Engineer: The target is a DUF4878 domain-containing protein from Streptosporangiaceae.

Target sequence: MNFRVWRHLVALPLMAGCVCVPSRHDVAMPPASASPQEVVTVWLEAMTAKDSETALALMVPGEDYSMEFENSQGPFKNWIDISDLEVGEPYEADCELGEQCVRVSVTFRLCAYEFTGDGDPWSHSFTVQNKGGRWLVRGYGSG

Starting minibinder: LERQLRRFYGSLSAEMIDEEFDRMFDNSVKLIREDYGGSLSPENEERVEEYRRLYREEVERRRRQ

Co-folded model of the target and the binder:
């Protein structure tokens, strides 16, 4: 069986209907010293890459994240890709006693299975909590 | 234009400070302008500012609750 020649002929097809394509892959954890902005950036990459282990590791433990991971319209299941990400400067936010939180705003183009045209602008704000010197996402909700 | 501006509604929060609101809204409009060749007509710029006013009022309304 000689598939080598046939494989080379098919190796570079040009696709006429370019749409965002799911890309499942492992996402590297940021360093423990990562800024709130870097944590949010990596979290967004992990969610679209379907790397739940990395995404959860970047979140405050002990909370219920079923809306983020199990909801069919939530970011884990619904988001395919993001582009043109802009991450705003963090500002102080309310936190429970003795904790430090910041809010981080983002704007990006979103490609998703539902509720969007391909590449429409999307915006969101994150609450990011400092736990033991490391910044972690506390939740995706918008208030 | 209207569809894209309406998507911003979902990002509104009582916790937004005015600087965050304006930055996020401006960034969203920048992306919208790219879809229109880099600029909007004067009429569409007026429409954008109408949406900014309406959404700022909504954030203020939520803050009072």
């Amino acid at each position: 069986m000689n598939f080598r020649v046939w494989r080379h002929l098919v190796a570079l097809p040009l696709m006429a209907g370019c749409v965002c394509v799911p890309s499942r892959h492992d996402v590297a954890m940021p360093p423990a010293s990562a800024s709130p902005q870097e944590v949010v950036t990596v979290w967004l990459e992990a969610m679209t890459a379907k790397d739940s282990e990395t995404a959860l590791a970047l979140m405050v433990p002990g909370e219920d994240y079923s809306m983020e991971f199990e909801n069919s319209q939530g970011p884990f299941k619904n988001w395919i890709d993001i582009s043109d990400l802009e991450v705003g400067e963090p500002y102080e936010a309310d936190c429970e006693l003795g904790e430090q939180c910041v809010r981080v705003s983002v704007t990006f183009r979103l490609c998703a299975y539902e509720f969007t045209g391909d590449g429409d602008p999307w915006s969101h704000s994150f609450t990011v909590q400092n736990k033991g010197g490391r910044w972690l996402v506390r939740g995706y909700g918008s208030g | 234009l209207e569809r894209q501006l309406r998507r911003f509604y979902g990002s509104l929060s009582a916790e937004m400070i005015d600087e965050e609101f304006d930055r996020m809204f401006d960034n969203s409009v920048k992306l919208i302008r790219e879809d229109y060749g880099g600029s909007l007509s004067p009429e569409n710029e007026e429409r954008v500012e109408e949406y900014r006013r309406l959404y700022r009022e909504e954030v203020e309304r939520r803050r009072r609750q």

All structures and binding changes here are computed predictions, not laboratory measurements.

What happens with isoleucine in place of the binder's Met16 and lysine in place of Leu31?

Analyst: That variant is expected to hurt badly, and it has no reliable placement on the target. Met16 only grazes target Tyr91, whereas Leu31, in the second helix, rests against target Asp84, Arg109 and Pro121. A positive charge beside that arginine may be the problem.

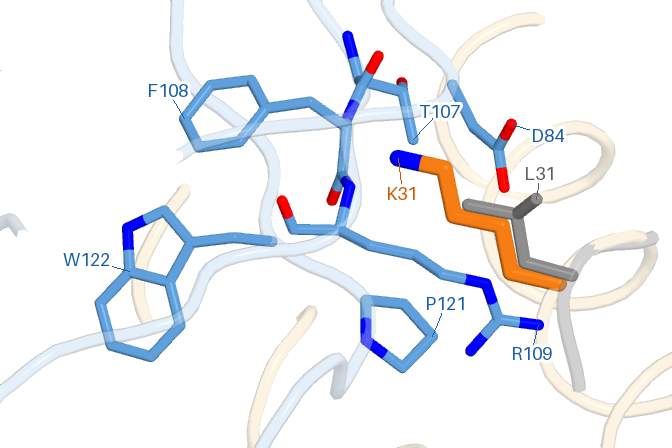
Lysine in place of Leu31, overlaid on the parent pose, with the old side chain gray, the new one orange and target residues, including Asp84, Arg109 and Pro121, blue. The close-ups each come from a single predicted structure, whose polar contacts are dashed; the discussion ignores those that don't recur across predictions.

Engineer: What about tyrosine in place of Ser28, in the second helix?

Analyst: It is computed to be about neutral, so the parent sequence stays. The ring fits against target Thr107, Pro121, Trp122 and Ser123, where serine makes little contact. However, binder Ser11 and Glu15 lose some contacts, perhaps offsetting the gain.

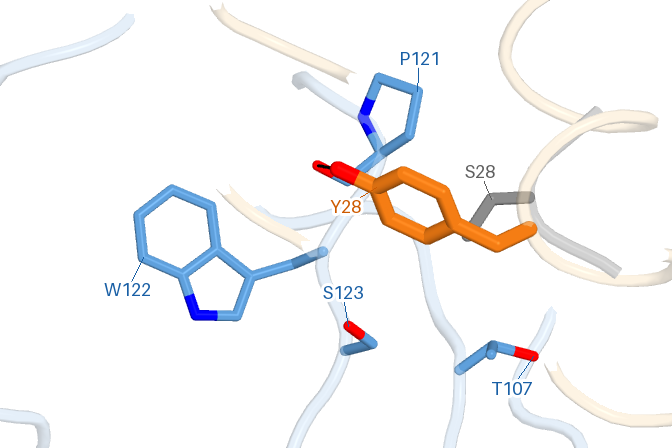
Tyrosine in place of Ser28, beside target Thr107, Pro121, Trp122 and Ser123.

Engineer: And arginine in place of both Asn27 and Leu31?

Analyst: The pair is computed to be strongly unfavorable. Asn27 normally lies against target Thr107, but no dependable pose emerges to show the new contacts. Extra positive charge near target Arg109 is again a possible cause.

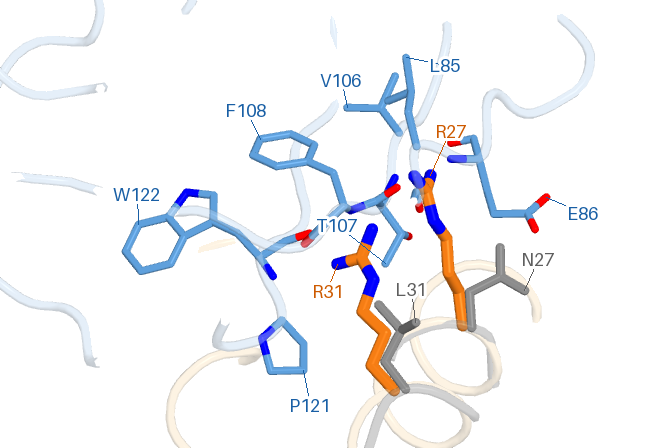
Arginine in place of Asn27 and Leu31, overlaid on the parent pose near target Asp84, Glu86 and Thr107.

Engineer: How about tyrosine in place of Gly10 and tryptophan in place of Arg23?

Analyst: These swaps are expected to help greatly, and both enter the parent sequence. Arg23, in the second helix, only skims the target, while tryptophan spreads over target Glu86 to Gly88 and Ser105 to Thr107. Tyr10, in the first helix, finds no lasting contact. The broad ring covering loop and strand probably matters more, though neither swap is tested alone.

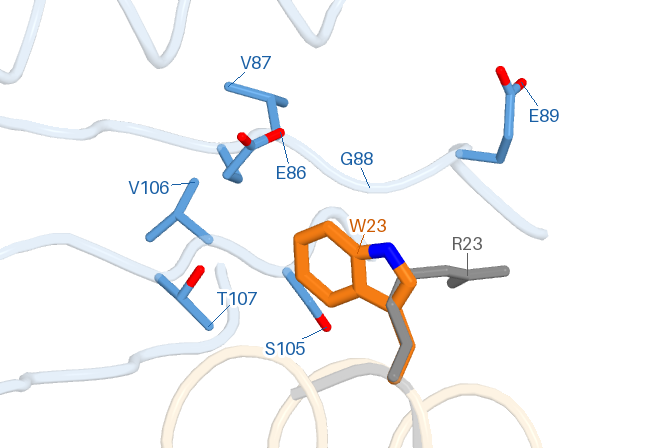
Tryptophan in place of Arg23, beside target Glu86 to Glu89 and Ser105 to Thr107.

Engineer: On this parent, what does tyrosine in place of Ser28 do?

Analyst: Here it is computed to be favorable, and it is carried forward. Tyrosine lies against target Pro121 and Trp122, ring-shaped partners suited to an aromatic side chain and largely beyond serine's reach. Its earlier neutrality suggests that the benefit depends on the surrounding sequence.

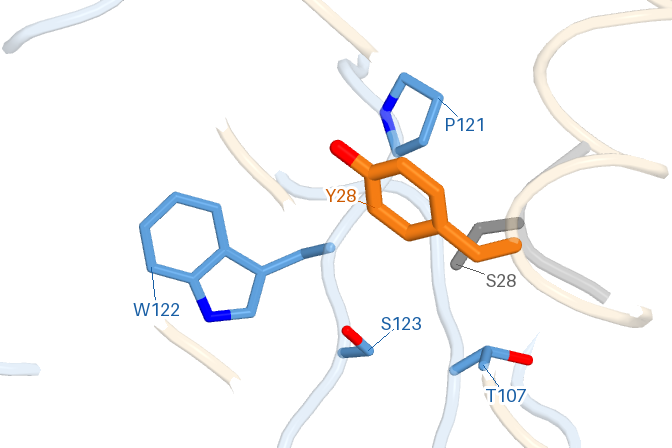
Tyrosine in place of Ser28, near target Pro121 and Trp122.

Engineer: What of leucine in place of Asn27 with tryptophan in place of Glu34?

Analyst: That is expected to hurt considerably. Leucine keeps the contact with target Thr107 and adds target Glu86. Farther along the helix, tryptophan merely brushes target Arg109, with which Glu34 forms a salt bridge. Losing that charge pair plausibly contributes.

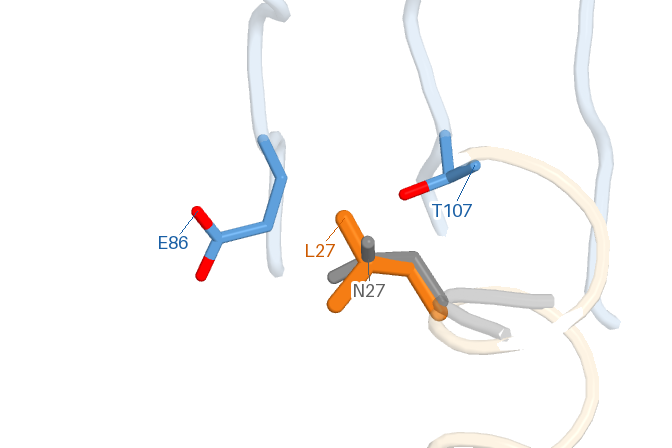
Leucine in place of Asn27, beside target Glu86 and Thr107.

Engineer: And isoleucine in place of Gln4 with tyrosine in place of Met24?

Analyst: This variant is computed to be highly unfavorable. Isoleucine, in the first helix, gains firmer contact with target Pro121. Met24 lies across target Ser105 and Ser123 to Ser125. Tyrosine there hydrogen-bonds to the backbone of target His124, but the binder's loop loses its backbone hydrogen bonds to target Tyr91. The rigid ring may shift the binder.

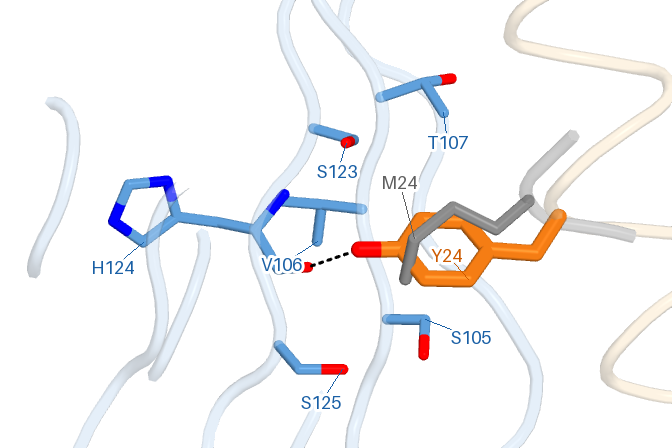
Tyrosine in place of Met24, near target Ser105, Thr107 and His124.

Engineer: What about leucine in place of Tyr28 and asparagine in place of Lys30?

Analyst: Together they are expected to hurt. Leucine still meets target Pro121 and Trp122, and neither residue at binder position 30 holds a steady contact. Leucine may cover that patch less well, but the contacts give no clear explanation.

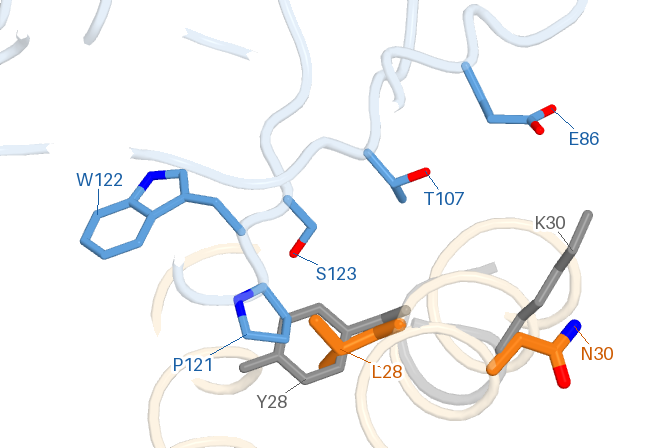
Leucine in place of Tyr28 and asparagine in place of Lys30, near target Glu86, Pro121 and Trp122.

Engineer: How does valine in place of Glu15 fare with threonine in place of Trp23?

Analyst: The combination is computed to be very unfavorable. Neither new residue engages the target consistently. The loop's Glu15 salt bridge to target Arg103 disappears along with the tryptophan's broad coverage, and either loss could matter.

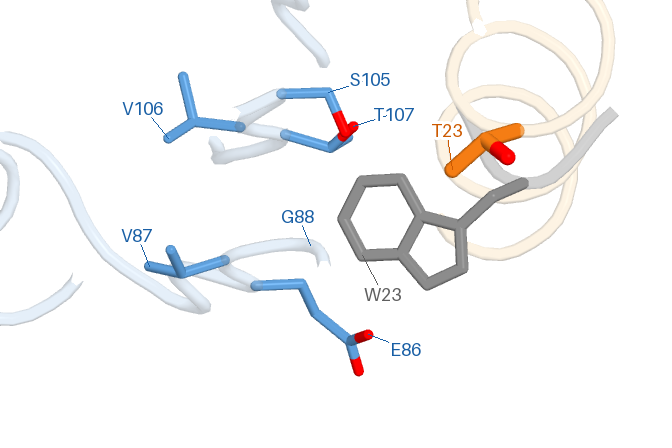
Threonine in place of Trp23, near target Val87, Gly88 and Ser105.

Engineer: And arginine in place of Trp23 with methionine in place of Tyr28?

Analyst: Those swaps are expected to hurt severely. Methionine retains the contacts with target Pro121 and Trp122, but arginine offers only a hydrogen bond to the backbone of target Ser105, apparently a poor substitute for a wide ring. Binder Glu20 also loses its polar links to target Tyr91 and Arg103.

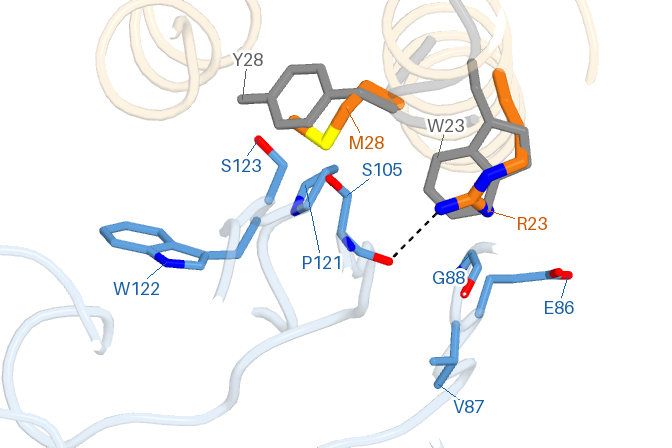
Arginine in place of Trp23 and methionine in place of Tyr28, near target Ser105, Pro121 and Trp122.

Engineer: What about asparagine in place of Ile17 and phenylalanine in place of Trp23?

Analyst: A sharply unfavorable change is computed. Phenylalanine keeps most of tryptophan's partners but misses target Val106. In the loop, asparagine gives up Ile17's packing and backbone hydrogen bond with target Tyr91, so the smaller ring cannot take sole blame.

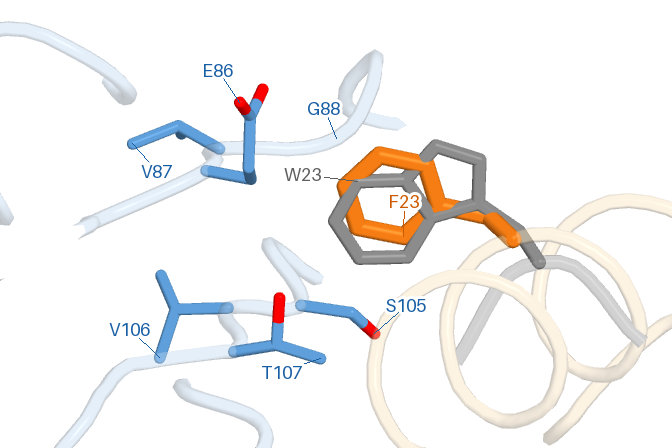
Phenylalanine in place of Trp23, near target Gly88, Ser105 and Val106.

Engineer: And leucine in place of Trp23 with histidine in place of Tyr28?

Analyst: This is expected to hurt. Histidine preserves tyrosine's contacts and adds a hydrogen bond to target Ser123, but leucine hardly reaches target Gly88 and Ser105. Reduced coverage there is a likely cost.

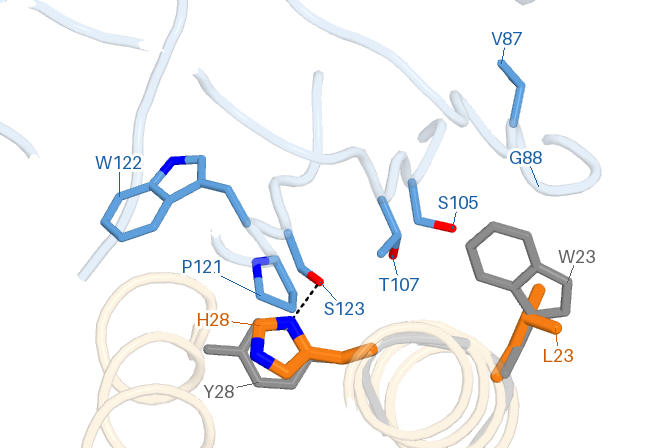
Leucine in place of Trp23 and histidine in place of Tyr28, near target Gly88, Ser105 and Ser123.

Engineer: What does alanine in place of Asp35 do?

Analyst: It is computed to be unfavorable. This second-helix aspartate forms a salt bridge with target Arg109, while alanine has no stable partner. As a lone swap, it gives cleaner evidence that negative charge suits this spot.

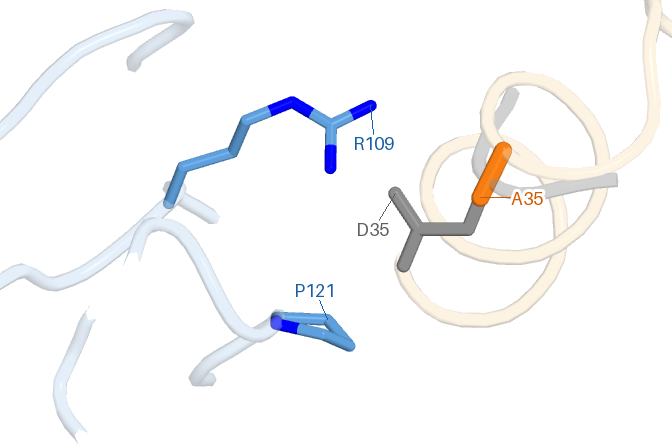
Alanine in place of Asp35, near target Arg109 and Pro121.

Engineer: How about alanine in place of Phe8 with tryptophan in place of Glu34?

Analyst: That pairing is expected to hurt a great deal. Phe8's contact with target Ser123 and Glu34's salt bridge both vanish, and binder Met24 loses much of its packing. Both variants carrying Trp34 fare badly, which implicates it without isolating it.

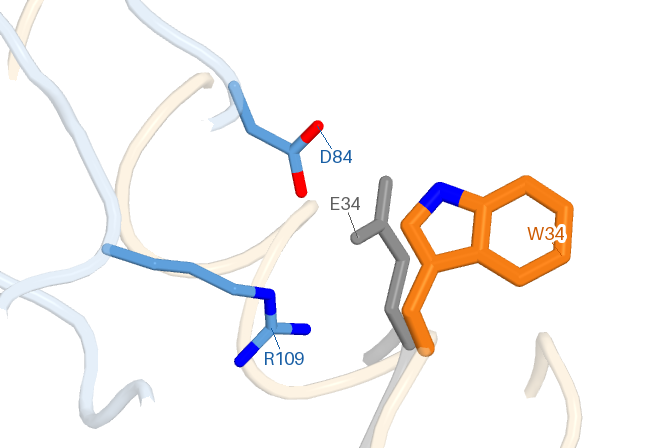
Tryptophan in place of Glu34, near target Asp84 and Arg109.

Engineer: And alanine in place of Arg7 with tyrosine in place of Phe8?

Analyst: These first-helix swaps are computed to be unfavorable. Alanine loses arginine's salt bridge to target Asp120 and its contact with target Trp122, while tyrosine only grazes target Ser123. The helix probably loses some anchoring.

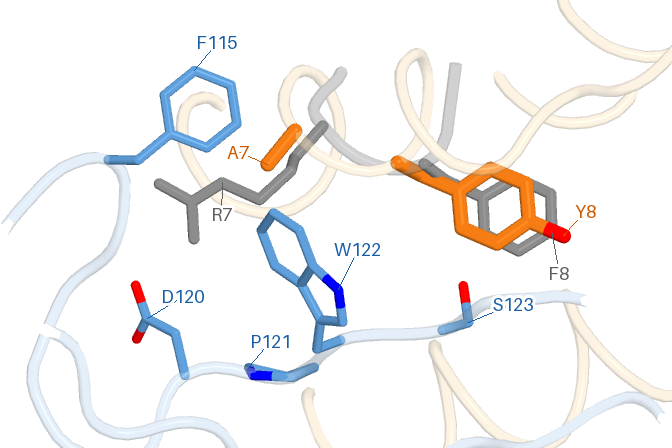
Alanine in place of Arg7 and tyrosine in place of Phe8, near target Asp120, Trp122 and Ser123.

Engineer: What about isoleucine in place of Met24 and arginine in place of Leu31?

Analyst: They are expected to hurt substantially. Branched isoleucine lacks methionine's reach to target Ser123 through Ser125. Arginine keeps leucine's contacts and adds a salt bridge to target Asp84, but sits close to the like charge of target Arg109. Lost packing and repulsion may both contribute.

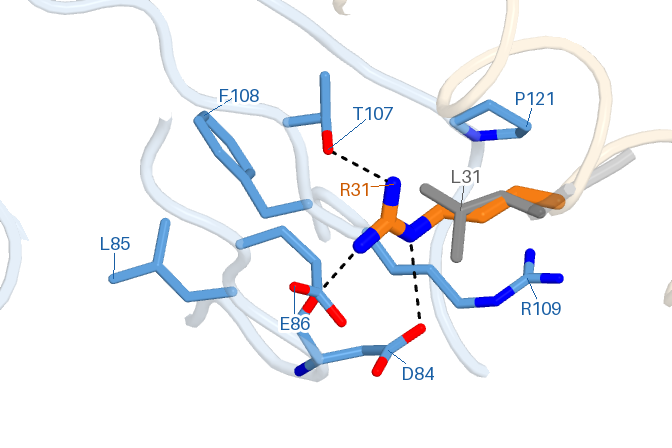
Arginine in place of Leu31, near target Asp84, Phe108 and Arg109.

Engineer: And phenylalanine in place of Tyr28 with arginine in place of Leu31?

Analyst: The result is computed to be unfavorable. Phenylalanine keeps tyrosine's partners, and arginine forms salt bridges with target Asp84 and Glu86, yet it again approaches target Arg109. Repulsion would fit every variant with a positive residue at position 31, although each carries another swap.

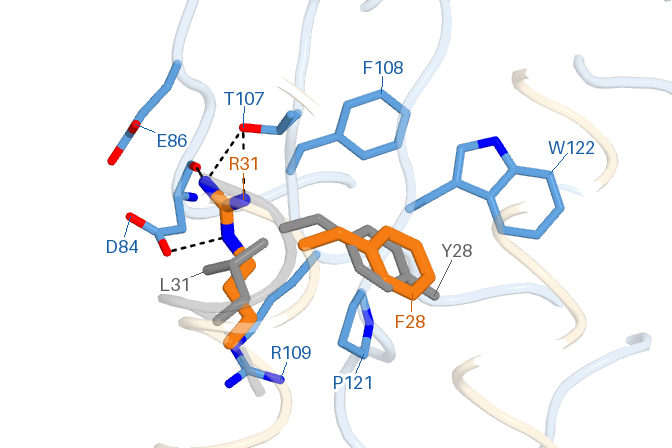
Phenylalanine in place of Tyr28 and arginine in place of Leu31, near target Asp84, Glu86, Arg109 and Trp122.

Engineer: Which design comes out best?

Analyst: The one with tyrosine in place of Gly10, tryptophan in place of Arg23 and tyrosine in place of Ser28. Together these are expected to help greatly relative to the start, and the interface is predicted with confidence.

Final sequence: LERQLRRFYYSLSAEMIDEEFDWMFDNYVKLIREDYGGSLSPENEERVEEYRRLYREEVERRRRQ

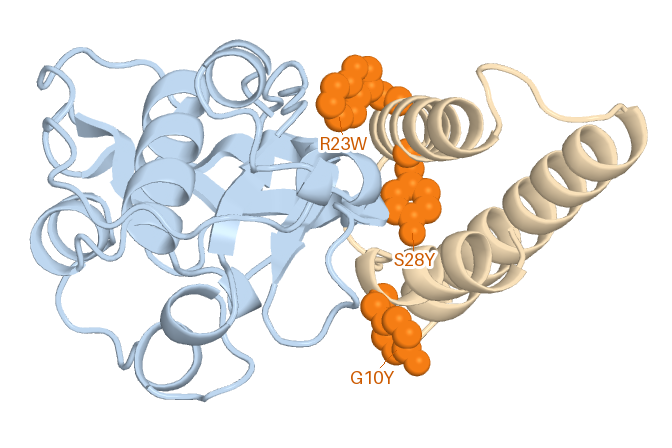
The final complex, with the target pale blue, the binder pale orange and side chains that differ from the start as orange spheres.

Engineer: So what does this target want from a binder?

Analyst: The predictions favor broad packing from the second helix: tryptophan at 23 over the target's Glu86 to Gly88 loop and neighboring strand, flexible methionine at 24, tyrosine at 28 against target Pro121 and Trp122, and uncharged leucine at 31. Binder Phe8 and Ile17 add nonpolar contacts with target Ser123 and Tyr91, respectively.

Around these, they favor complementary charges: binder Arg3 and Arg7 facing target Asp120, binder Glu15 and Glu20 facing target Arg103, and binder Glu34 and Asp35 facing target Arg109.

They disfavor smaller residues at 23, tyrosine or isoleucine at 24, positive charge at 31 and removal of salt bridges. Only positions 28 and 35 are changed alone, so the other preferences are inferred from paired swaps and modelled contacts.